Nanobody replacements against a DUF2624 domain-containing protein

The target was a DUF2624 domain-containing protein from the Terrabacteria group: MFQLIKNYVSKMKIEDVRKFALKNGIELSDSELDFVYRFVKKNYEALYANPNIDLSKYKNHFSEENYQKIMKLVTEYKAKYLGM

The starting nanobody, numbered sequentially along its chain, was: QVQLQESGGGLVQAGGSLRLSCAVSGIAVSRAGLYWYRQAPGKQRELVAIIIPGLPPMYADSAKGRFTISRDNTKNTVYLQMDNLKPEDTAVYYCNARLGGVSYWGQGTQVTVSS

In silico complex, binder last:
Amino acid sequence: MFQLIKNYVSKMKIEDVRKFALKNGIELSDSELDFVYRFVKKNYEALYANPNIDLSKYKNHFSEENYQKIMKLVTEYKAKYLGM
Amino acid sequence: QVQLQESGGGLVQAGGSLRLSCAVSGIAVSRAGLYWYRQAPGKQRELVAIIIPGLPPMYADSAKGRFTISRDNTKNTVYLQMDNLKPEDTAVYYCNARLGGVSYWGQGTQVTVSS
């Protein structure tokens, strides 16, 4: 699992993040998009190692609406597809 | 009841190609996470390829550039196209589907690559 995620994240482009968010009903501002892209690139290994990490400390980077949508999406994908 | 049935395995010479199929019933492949695993004799089962709704396919280093996971929603079938096969690809290949936190497995199909 982790090696496959690492391979994907290494090639992930910022527009991939925008497309994925839109597909899930989340319209990110340019600043929100930049934060998510950089956060994932920098932290994907730590996020994989600790799937219960508290992300609430980052909510000030988002509108309240987008923060709630993002947290719901993350929780659903972990449970449905990643076994987390 | 959910069932997964792999097919398309066999004996092939090194450099050859095989296409594995996984016929799925009981769930829609369009809504599931779909996985191919393999297990060689005496080794741990390893994840080879993934396709999850909304994301592009992802591959292990051993498969990258040679294997392609895909799905056909009309036939409710998952595929693994394997090209440029090597003797070290010899293993039992397993299809796995995950939906709603529940994991479903096929019985596996043998792939043997001769030198």
């Amino acid at each position: 699992m982790f090696q496959l995620i690492k391979n994907y994240v290494s090639k992930m482009k910022i527009e991939d993040v925008r497309k994925f968010a839109l597909k899930n009903g989340i319209e990110l501002s340019d600043s929100e998009l930049d934060f998510v892209y950089r956060f994932v690139k920098k932290n994907y290994e730590a996020l994989y190692a600790n799937p219960n990490i508290d992300l609430s400390k980052y909510k000030n980077h988002f509108s309240e609406e987008n923060y709630q949508k993002i947290m719901k999406l993350v929780t659903e994908y972990k449970a449905k597809y990643l076994g987390m | 009841q959910v069932q997964l049935q792999e097919s398309g395995g066999g004996l092939v010479q090194a450099g050859g190609s095989l296409r594995l199929s996984c016929a799925v019933s009981g769930i829609a492949v369009s809504r599931a996470g779909l996985y191919w695993y393999r297990q060689a004799p005496g080794k741990q089962r390893e994840l080879v390829a993934i396709i999850i709704p909304g994301l592009p396919p992802m591959y292990a280093d051993s498969a990258k550039g040679r294997f392609t996971i895909s799905r056909d929603n009309t036939k409710n079938t998952v595929y693994l196209q394997m090209d440029n096969l090597k003797p070290e690809d010899t293993a039992v290949y397993y299809c796995n589907a995950r939906l709603g936190g529940v994991s479903y497995w096929g019985q596996g199909t043998q792939v043997t690559v001769s030198s």

All structures and changes in binding described here were computed, not measured.

The first variant made Pro53Thr and Gly54Thr in the nanobody's CDR2, and was predicted to bind worse than the starting design, the initial incumbent. Pro53 had rested against target Tyr81 and hydrogen-bonded through its backbone to target Tyr77, while Gly54 grazed target Phe20, Lys23 and Tyr77. The variant could not be docked reliably, perhaps because two branched side chains reshaped the turn.

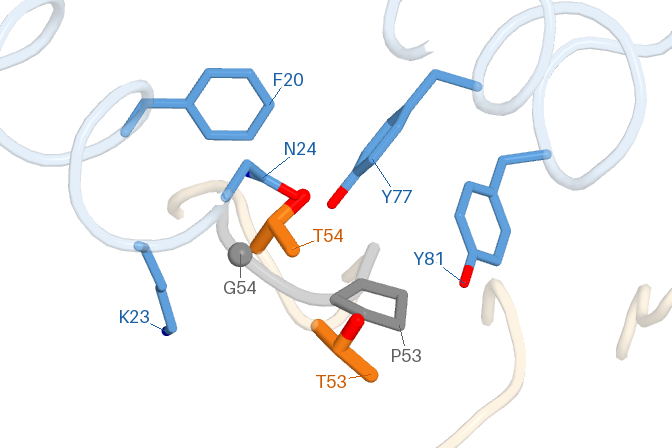
Pro53Thr and Gly54Thr overlaid on the incumbent's pose near target Phe20, Tyr77 and Tyr81, with old side chains gray, new ones orange and target residues blue. Throughout, dashed lines are the polar contacts of just the one model drawn; the description keeps to bonds found in a majority of the models.

Arg31Lys in CDR1, with Arg98Gly, Leu99Val and Ser103Arg in CDR3, left predicted binding about where it was. Position 31 lost its backbone hydrogen bond to target Tyr81, and positions 98 and 99 gave up faint contacts around target Lys80. Arg103, however, reached the backbone of target Tyr81 with a hydrogen bond, which may have offset the losses. The incumbent stayed.

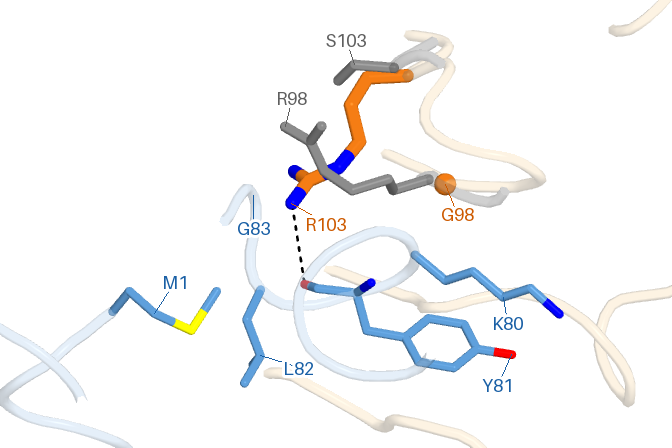
Arg98Gly and Ser103Arg near target Lys80, Tyr81 and Leu82.

For Gly33Met, Leu55Phe, Tyr59Gln and Gly101Ile, the computed effect was unfavorable. Leu55 had lain against target Phe20, and the backbone of Tyr59 had bonded to target Asn7. Gly33 had skimmed target Tyr81, and Gly101 target Ala79 and Lys80. Crowding at the former glycines was plausible, but no dependable complex emerged to show it.

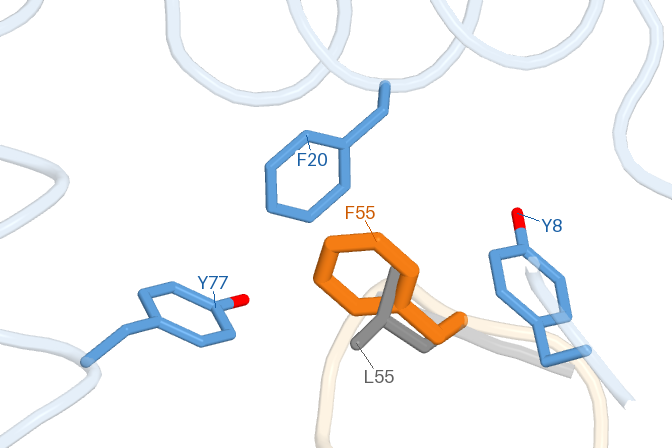
Leu55Phe on the incumbent's pose, near target Tyr8, Phe20 and Tyr77.

The Arg31Val, Met58Tyr and Arg98Asn variant was predicted to bind less well, and its placement was uncertain. Met58 in CDR2 had fitted against Leu4 and Tyr8 on a target helix, where a rigid ring might sit less easily than a flexible chain. The changes at Arg31, bonded to target Tyr81, and at the loosely engaged Arg98 could also have contributed.

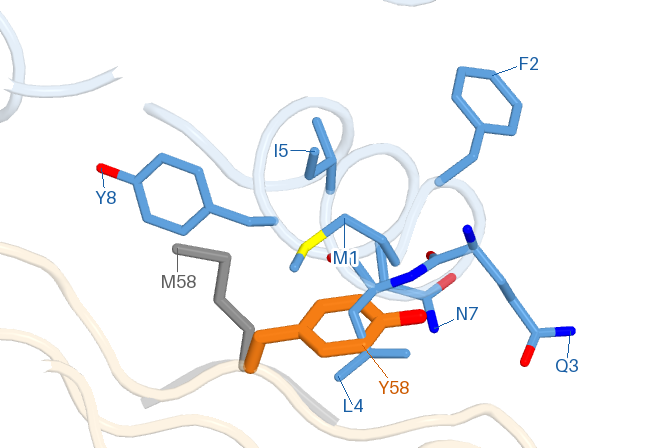
Met58Tyr on the incumbent's pose, near target Leu4 and Tyr8.

In silico, the affinity of the Ile52Tyr and Pro53Arg variant declined relative to the incumbent. Both original residues had presented compact nonpolar surfaces to target Tyr81, and both had engaged target Tyr77. Larger, more polar side chains probably suited this aromatic patch poorly, although no trustworthy pose was obtained.

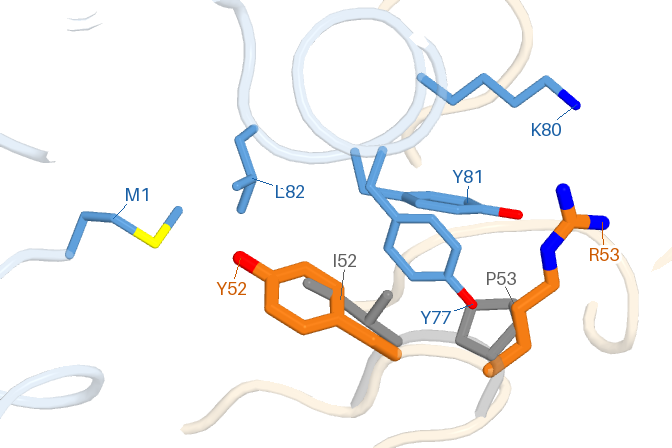
Ile52Tyr and Pro53Arg on the incumbent's pose, near target Tyr77 and Tyr81.

With Pro56Gly, Tyr59His, Arg98Phe and Leu99Thr, the target was expected to be held more weakly. Glycine removed the ring that Pro56 had set against target Tyr8 and may have loosened CDR2. Tyr59 had bonded to target Asn7, whereas the CDR3 pair had only brushed the region around target Lys80. Without a settled pose, the cause remained open.

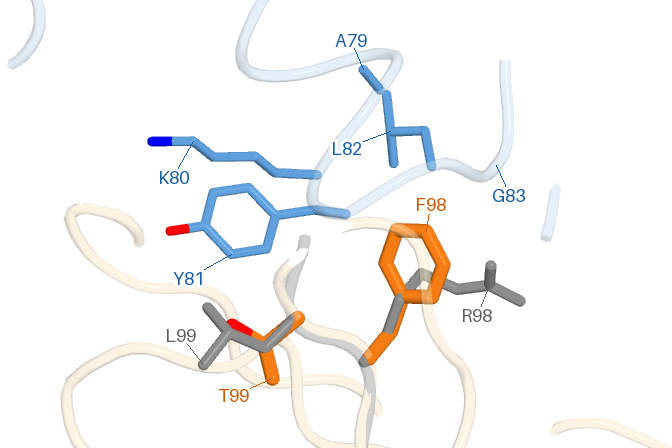
Arg98Phe and Leu99Thr on the incumbent's pose, near target Lys80 and Tyr81.

When Pro53Asp, Gly54Tyr, Leu55Ile and Gly100Tyr were made, modelled binding worsened and the docking became unreliable. Asp53 brought a charge to where proline had covered target Tyr81, and Ile55 altered the shape offered to target Phe20. Tyrosines also replaced glycines that had lain close to target Lys23 and Lys80. Every variant lacking Pro53 had now fared poorly, though always with other replacements present.

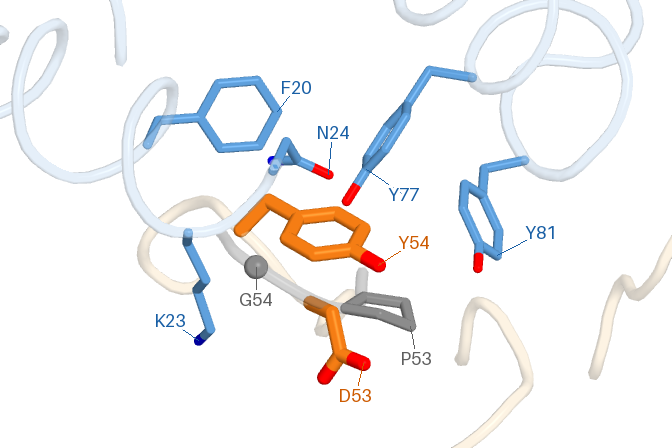
Pro53Asp and Gly54Tyr on the incumbent's pose, near target Phe20, Lys23 and Tyr81.

Arg31Lys, Ile52Leu and Gly54Asp together did not appreciably move predicted binding. Asp54 settled against target Phe20 and Lys23, a sensible place for a carboxylate given the lysine's charge, and Leu55 gained contact with target Tyr77. Meanwhile, Leu52 kept target Tyr77 but lost Tyr81, and position 31 again lost its hydrogen bond. The gains and losses apparently cancelled, and the incumbent remained.

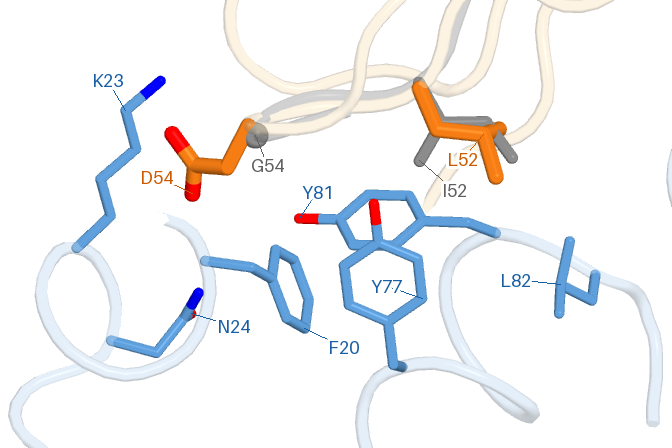
Ile52Leu and Gly54Asp near target Phe20, Lys23, Tyr77 and Tyr81.

The computed effect of Gly33Ala with Arg98Gly was unfavorable, and no convincing complex formed. Both original residues had only grazed the target around Tyr81. Since Gly98 had been tolerated earlier, even a methyl group at position 33 might have been too much. That earlier variant, however, had also carried the potentially compensating Arg103.

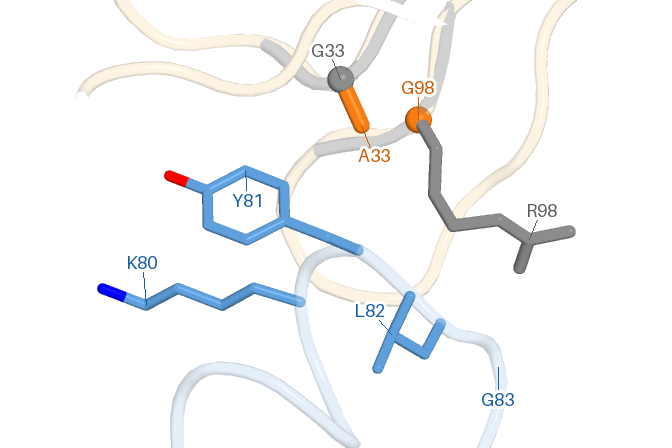
Gly33Ala and Arg98Gly on the incumbent's pose, near target Tyr81 and Leu82.

The Ala32Ile, Gly33Met, Ile50Leu and Ile52Phe variant was predicted to bind the target worse. Ile50 had covered target Met1 and Leu4, Ile52 had met target Tyr77 and Tyr81, and the small CDR1 residues had lightly touched that same Tyr81. The docking was uncertain, but the added bulk suggested that hydrophobicity could not substitute for fit.

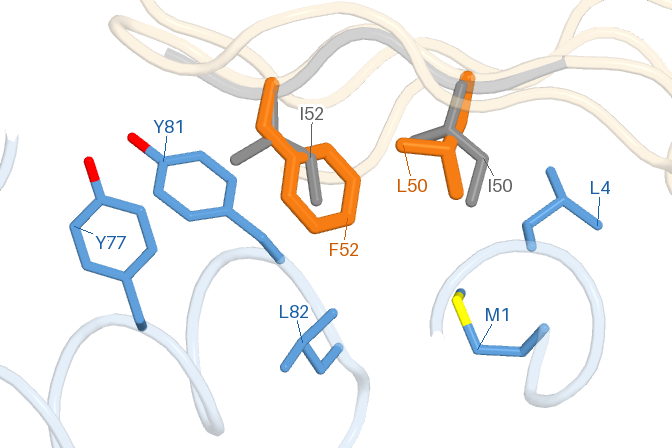
Ile50Leu and Ile52Phe on the incumbent's pose, near target Met1, Leu4, Tyr77 and Tyr81.

In silico, Arg98Gly with Gly100Glu lowered affinity and left the pose undetermined. Arg98 had skimmed the target from Lys80 to Gly83, and Gly100 had just reached target Lys80. A glutamate near that lysine looked chemically reasonable, so these contacts did not explain the loss. Glycine at 98 may have left CDR3 too mobile.

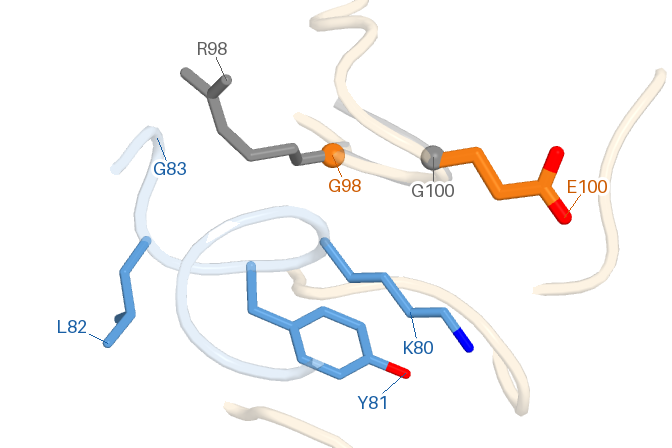
Arg98Gly and Gly100Glu on the incumbent's pose, near target Lys80 and Tyr81.

With Tyr35Phe and Ile52Val, the expected hold on the target weakened, and the model was not dependable. Each replacement trimmed a side chain. Phenylalanine lacked the hydroxyl with which Tyr35 in CDR1 had bonded to the backbone of target Tyr81, and valine had less reach toward target Tyr77 and Tyr81. Either loss could have mattered.

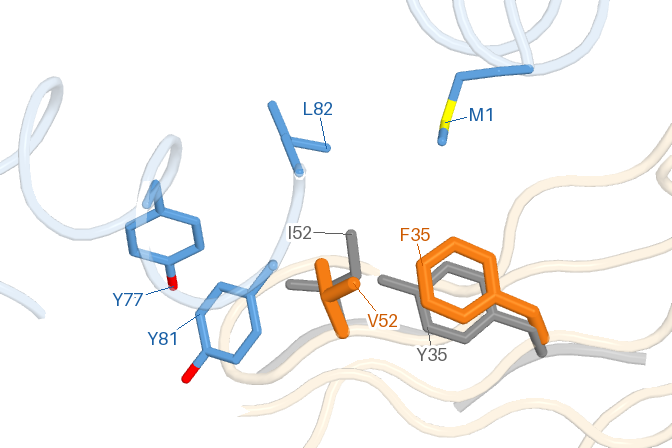
Tyr35Phe and Ile52Val near target Tyr77, Tyr81 and Leu82.

When Gly33Lys and Gly101Phe were introduced, predicted binding fell and no clear pose remained. Both glycines had lain close to the target helix bearing Lys80 and Tyr81. Their light contact may have reflected a lack of room rather than an empty pocket, consistent with the earlier variants that enlarged either position.

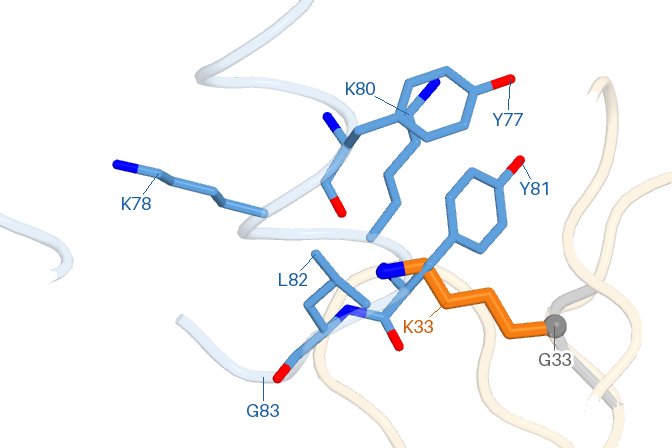
Gly33Lys on the incumbent's pose, near target Lys80 and Tyr81.

Tyr59Phe together with Arg98Leu impaired computed binding, again without a reliable complex. Tyr59 had bonded to target Asn7 through its backbone, which phenylalanine retained, and Arg98 had made only glancing contact around target Leu82. The old contacts offered no good explanation.

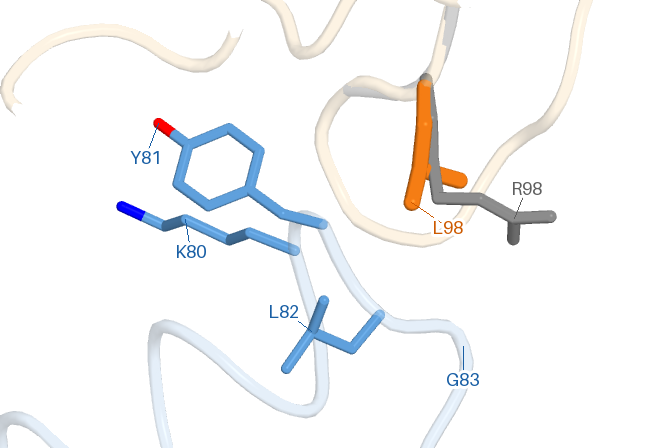
Arg98Leu on the incumbent's pose, near target Tyr81, Leu82 and Gly83.

For Tyr35Phe, Leu55Trp and Arg98Pro, the predicted effect was unfavorable and the pose doubtful. The hydroxyl that had bonded to target Tyr81 was gone again, a large indole replaced the leucine against target Phe20, and proline restricted the backbone at the base of CDR3. Their contributions could not be separated.

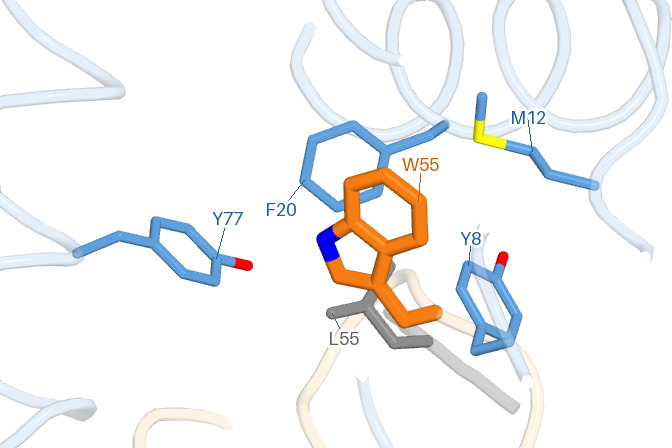
Leu55Trp near target Tyr8, Phe20 and Tyr77.

The Gly54Asp and Pro56His variant was predicted to bind better, and became the incumbent. Where glycine had hardly engaged, Asp54 lay against target Phe20 and Lys23 and hydrogen-bonded to target Tyr77. His56 preserved the proline's contact with target Tyr8 and added a hydrogen bond to target Asp16. Framework Lys64 also exchanged a close approach to the like-charged target Lys11 for packing and a hydrogen bond with target Asn7. Asp54 had previously appeared in a neutral variant, so His56 may have been important, but neither replacement was tested alone.

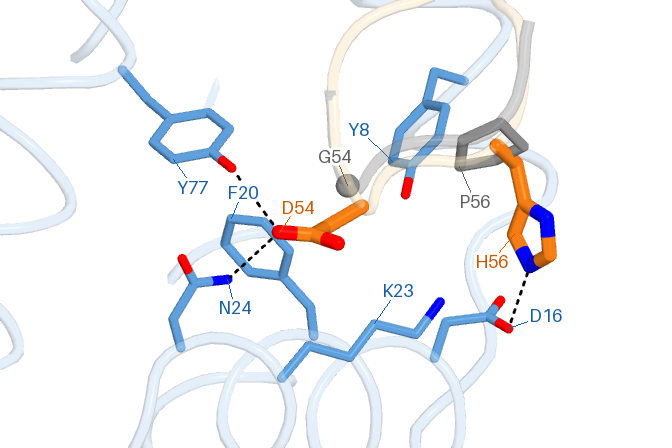
Gly54Asp and Pro56His near target Tyr8, Asp16, Phe20, Lys23 and Tyr77.

In silico, adding Ile52Leu, Leu99Ser and Gly100Glu improved affinity over the new incumbent, and all three were carried forward. Leu52 kept target Tyr77 and traded Tyr81 for Leu82, while Asp54 lost its hydrogen bond to target Tyr77. In CDR3, positions 99 and 100 had lacked steady contact in the incumbent. Now Ser99 brushed target Lys80, and Glu100 lay against it with a complementary charge. Gly101 formed a backbone-to-backbone hydrogen bond with that lysine, and Arg98 gained packing on target Leu82 and Gly83. Glu100 had fared poorly alongside Gly98, so its value probably depended on the surrounding residues.

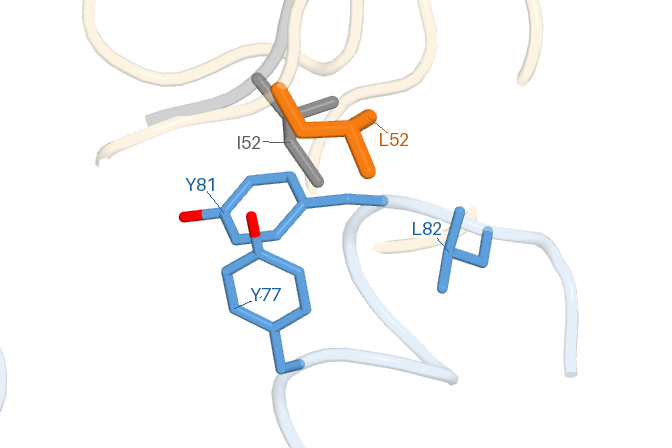
Ile52Leu near target Tyr77, Tyr81 and Leu82.

With Asp54Gly, Met58Tyr, Glu100Asp and Gly101His, the target was expected to be held far more weakly, and the variant could not be placed with confidence. It removed the side chain lying on target Phe20 and Lys23, and again put a ring in place of the methionine on target Leu4 and Tyr8. It also shortened the acid beside target Lys80 and replaced the glycine bonded to that residue's backbone. Disturbing several parts of the interface at once probably explained the size of the drop.

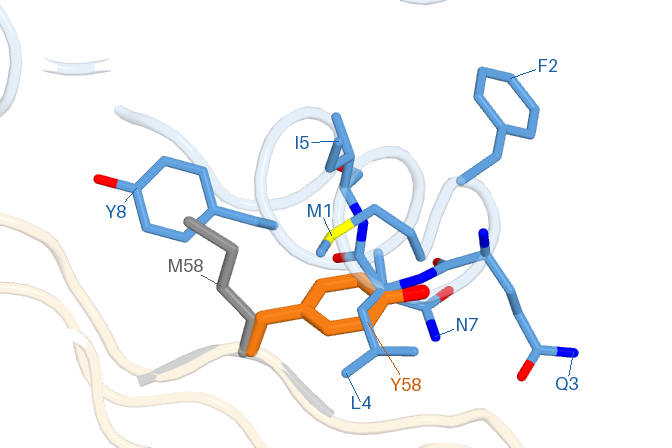
Met58Tyr on the incumbent's pose, near target Leu4, Asn7 and Tyr8.

When Arg31Lys, His56Tyr, Arg98Met and Ser103Arg were made, predicted binding improved, and the variant became the incumbent. Tyr56 gave up the histidine's hydrogen bond to target Asp16 but packed on both Asp16 and Tyr8, and hydrogen-bonded to the backbone of target Tyr8 and Met12. Its neighbor Leu55 also gained contact with target Tyr8. Met98 covered the target from Lys80 to Gly83 as arginine had, without bringing a positive charge near the lysine. Lys31, like its predecessor, only grazed target Tyr81, and the previously unengaged position 103 just reached target Leu82. The clearest new contacts came from Tyr56, although its share of the gain was not isolated.

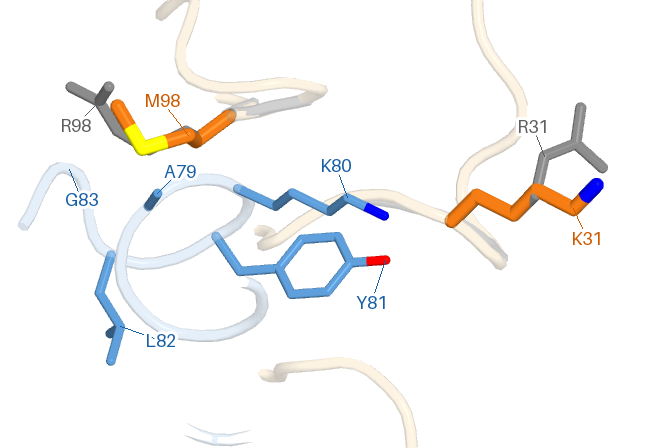
Arg31Lys and Arg98Met near target Lys80, Tyr81, Leu82 and Gly83.

That variant was the best overall, with a confidently modelled interface and far better predicted binding than the start. It carried Arg31Lys, Ile52Leu, Gly54Asp, Pro56Tyr, Arg98Met, Leu99Ser, Gly100Glu and Ser103Arg, giving the sequence: QVQLQESGGGLVQAGGSLRLSCAVSGIAVSKAGLYWYRQAPGKQRELVAIILPDLYPMYADSAKGRFTISRDNTKNTVYLQMDNLKPEDTAVYYCNAMSEGVRYWGQGTQVTVSS

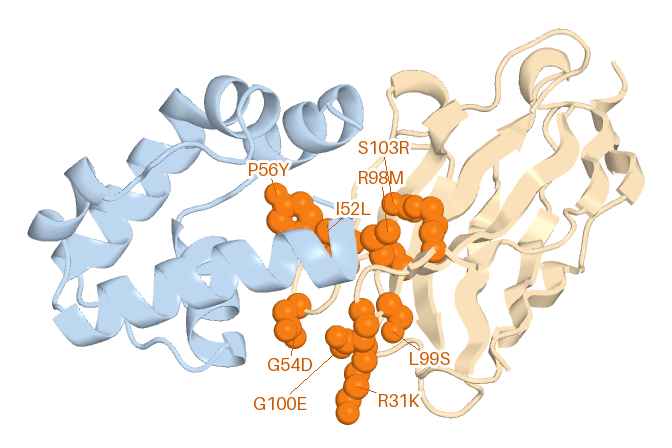
The final complex, with the target pale blue, the nanobody pale orange and side chains that differ from the start as orange spheres.

The predictions favored a binder whose CDR2 and nearby framework fitted closely over the target's nonpolar helical surfaces. Binder Leu47, Ile50, Met58 and Ala60 covered the patch formed by target Met1, Leu4 and Tyr8, while binder Leu52, Pro53 and Leu55 met target Phe20, Tyr77, Tyr81 and Leu82. These positions suited aliphatic or flexible nonpolar side chains of moderate size. Position 56 suited a ring able to both pack and donate a hydrogen bond near target Tyr8, Met12 and Asp16.

Around that core, the models favored acids at binder positions 54 and 100, beside target Lys23 and Lys80, and a long unbranched side chain at 98. They retained the binder's Tyr35 hydroxyl for the backbone of target Tyr81, and binder Tyr59, Asp61 and Lys64 along target Gln3 and Asn7. They disfavored variants that enlarged binder Gly33 or Gly101, replaced Pro53 or Tyr59, removed the Tyr35 hydroxyl, or put aromatic rings at 52, 55 or 58. Because replacements always came in groups, these were recurring patterns rather than effects established for single residues.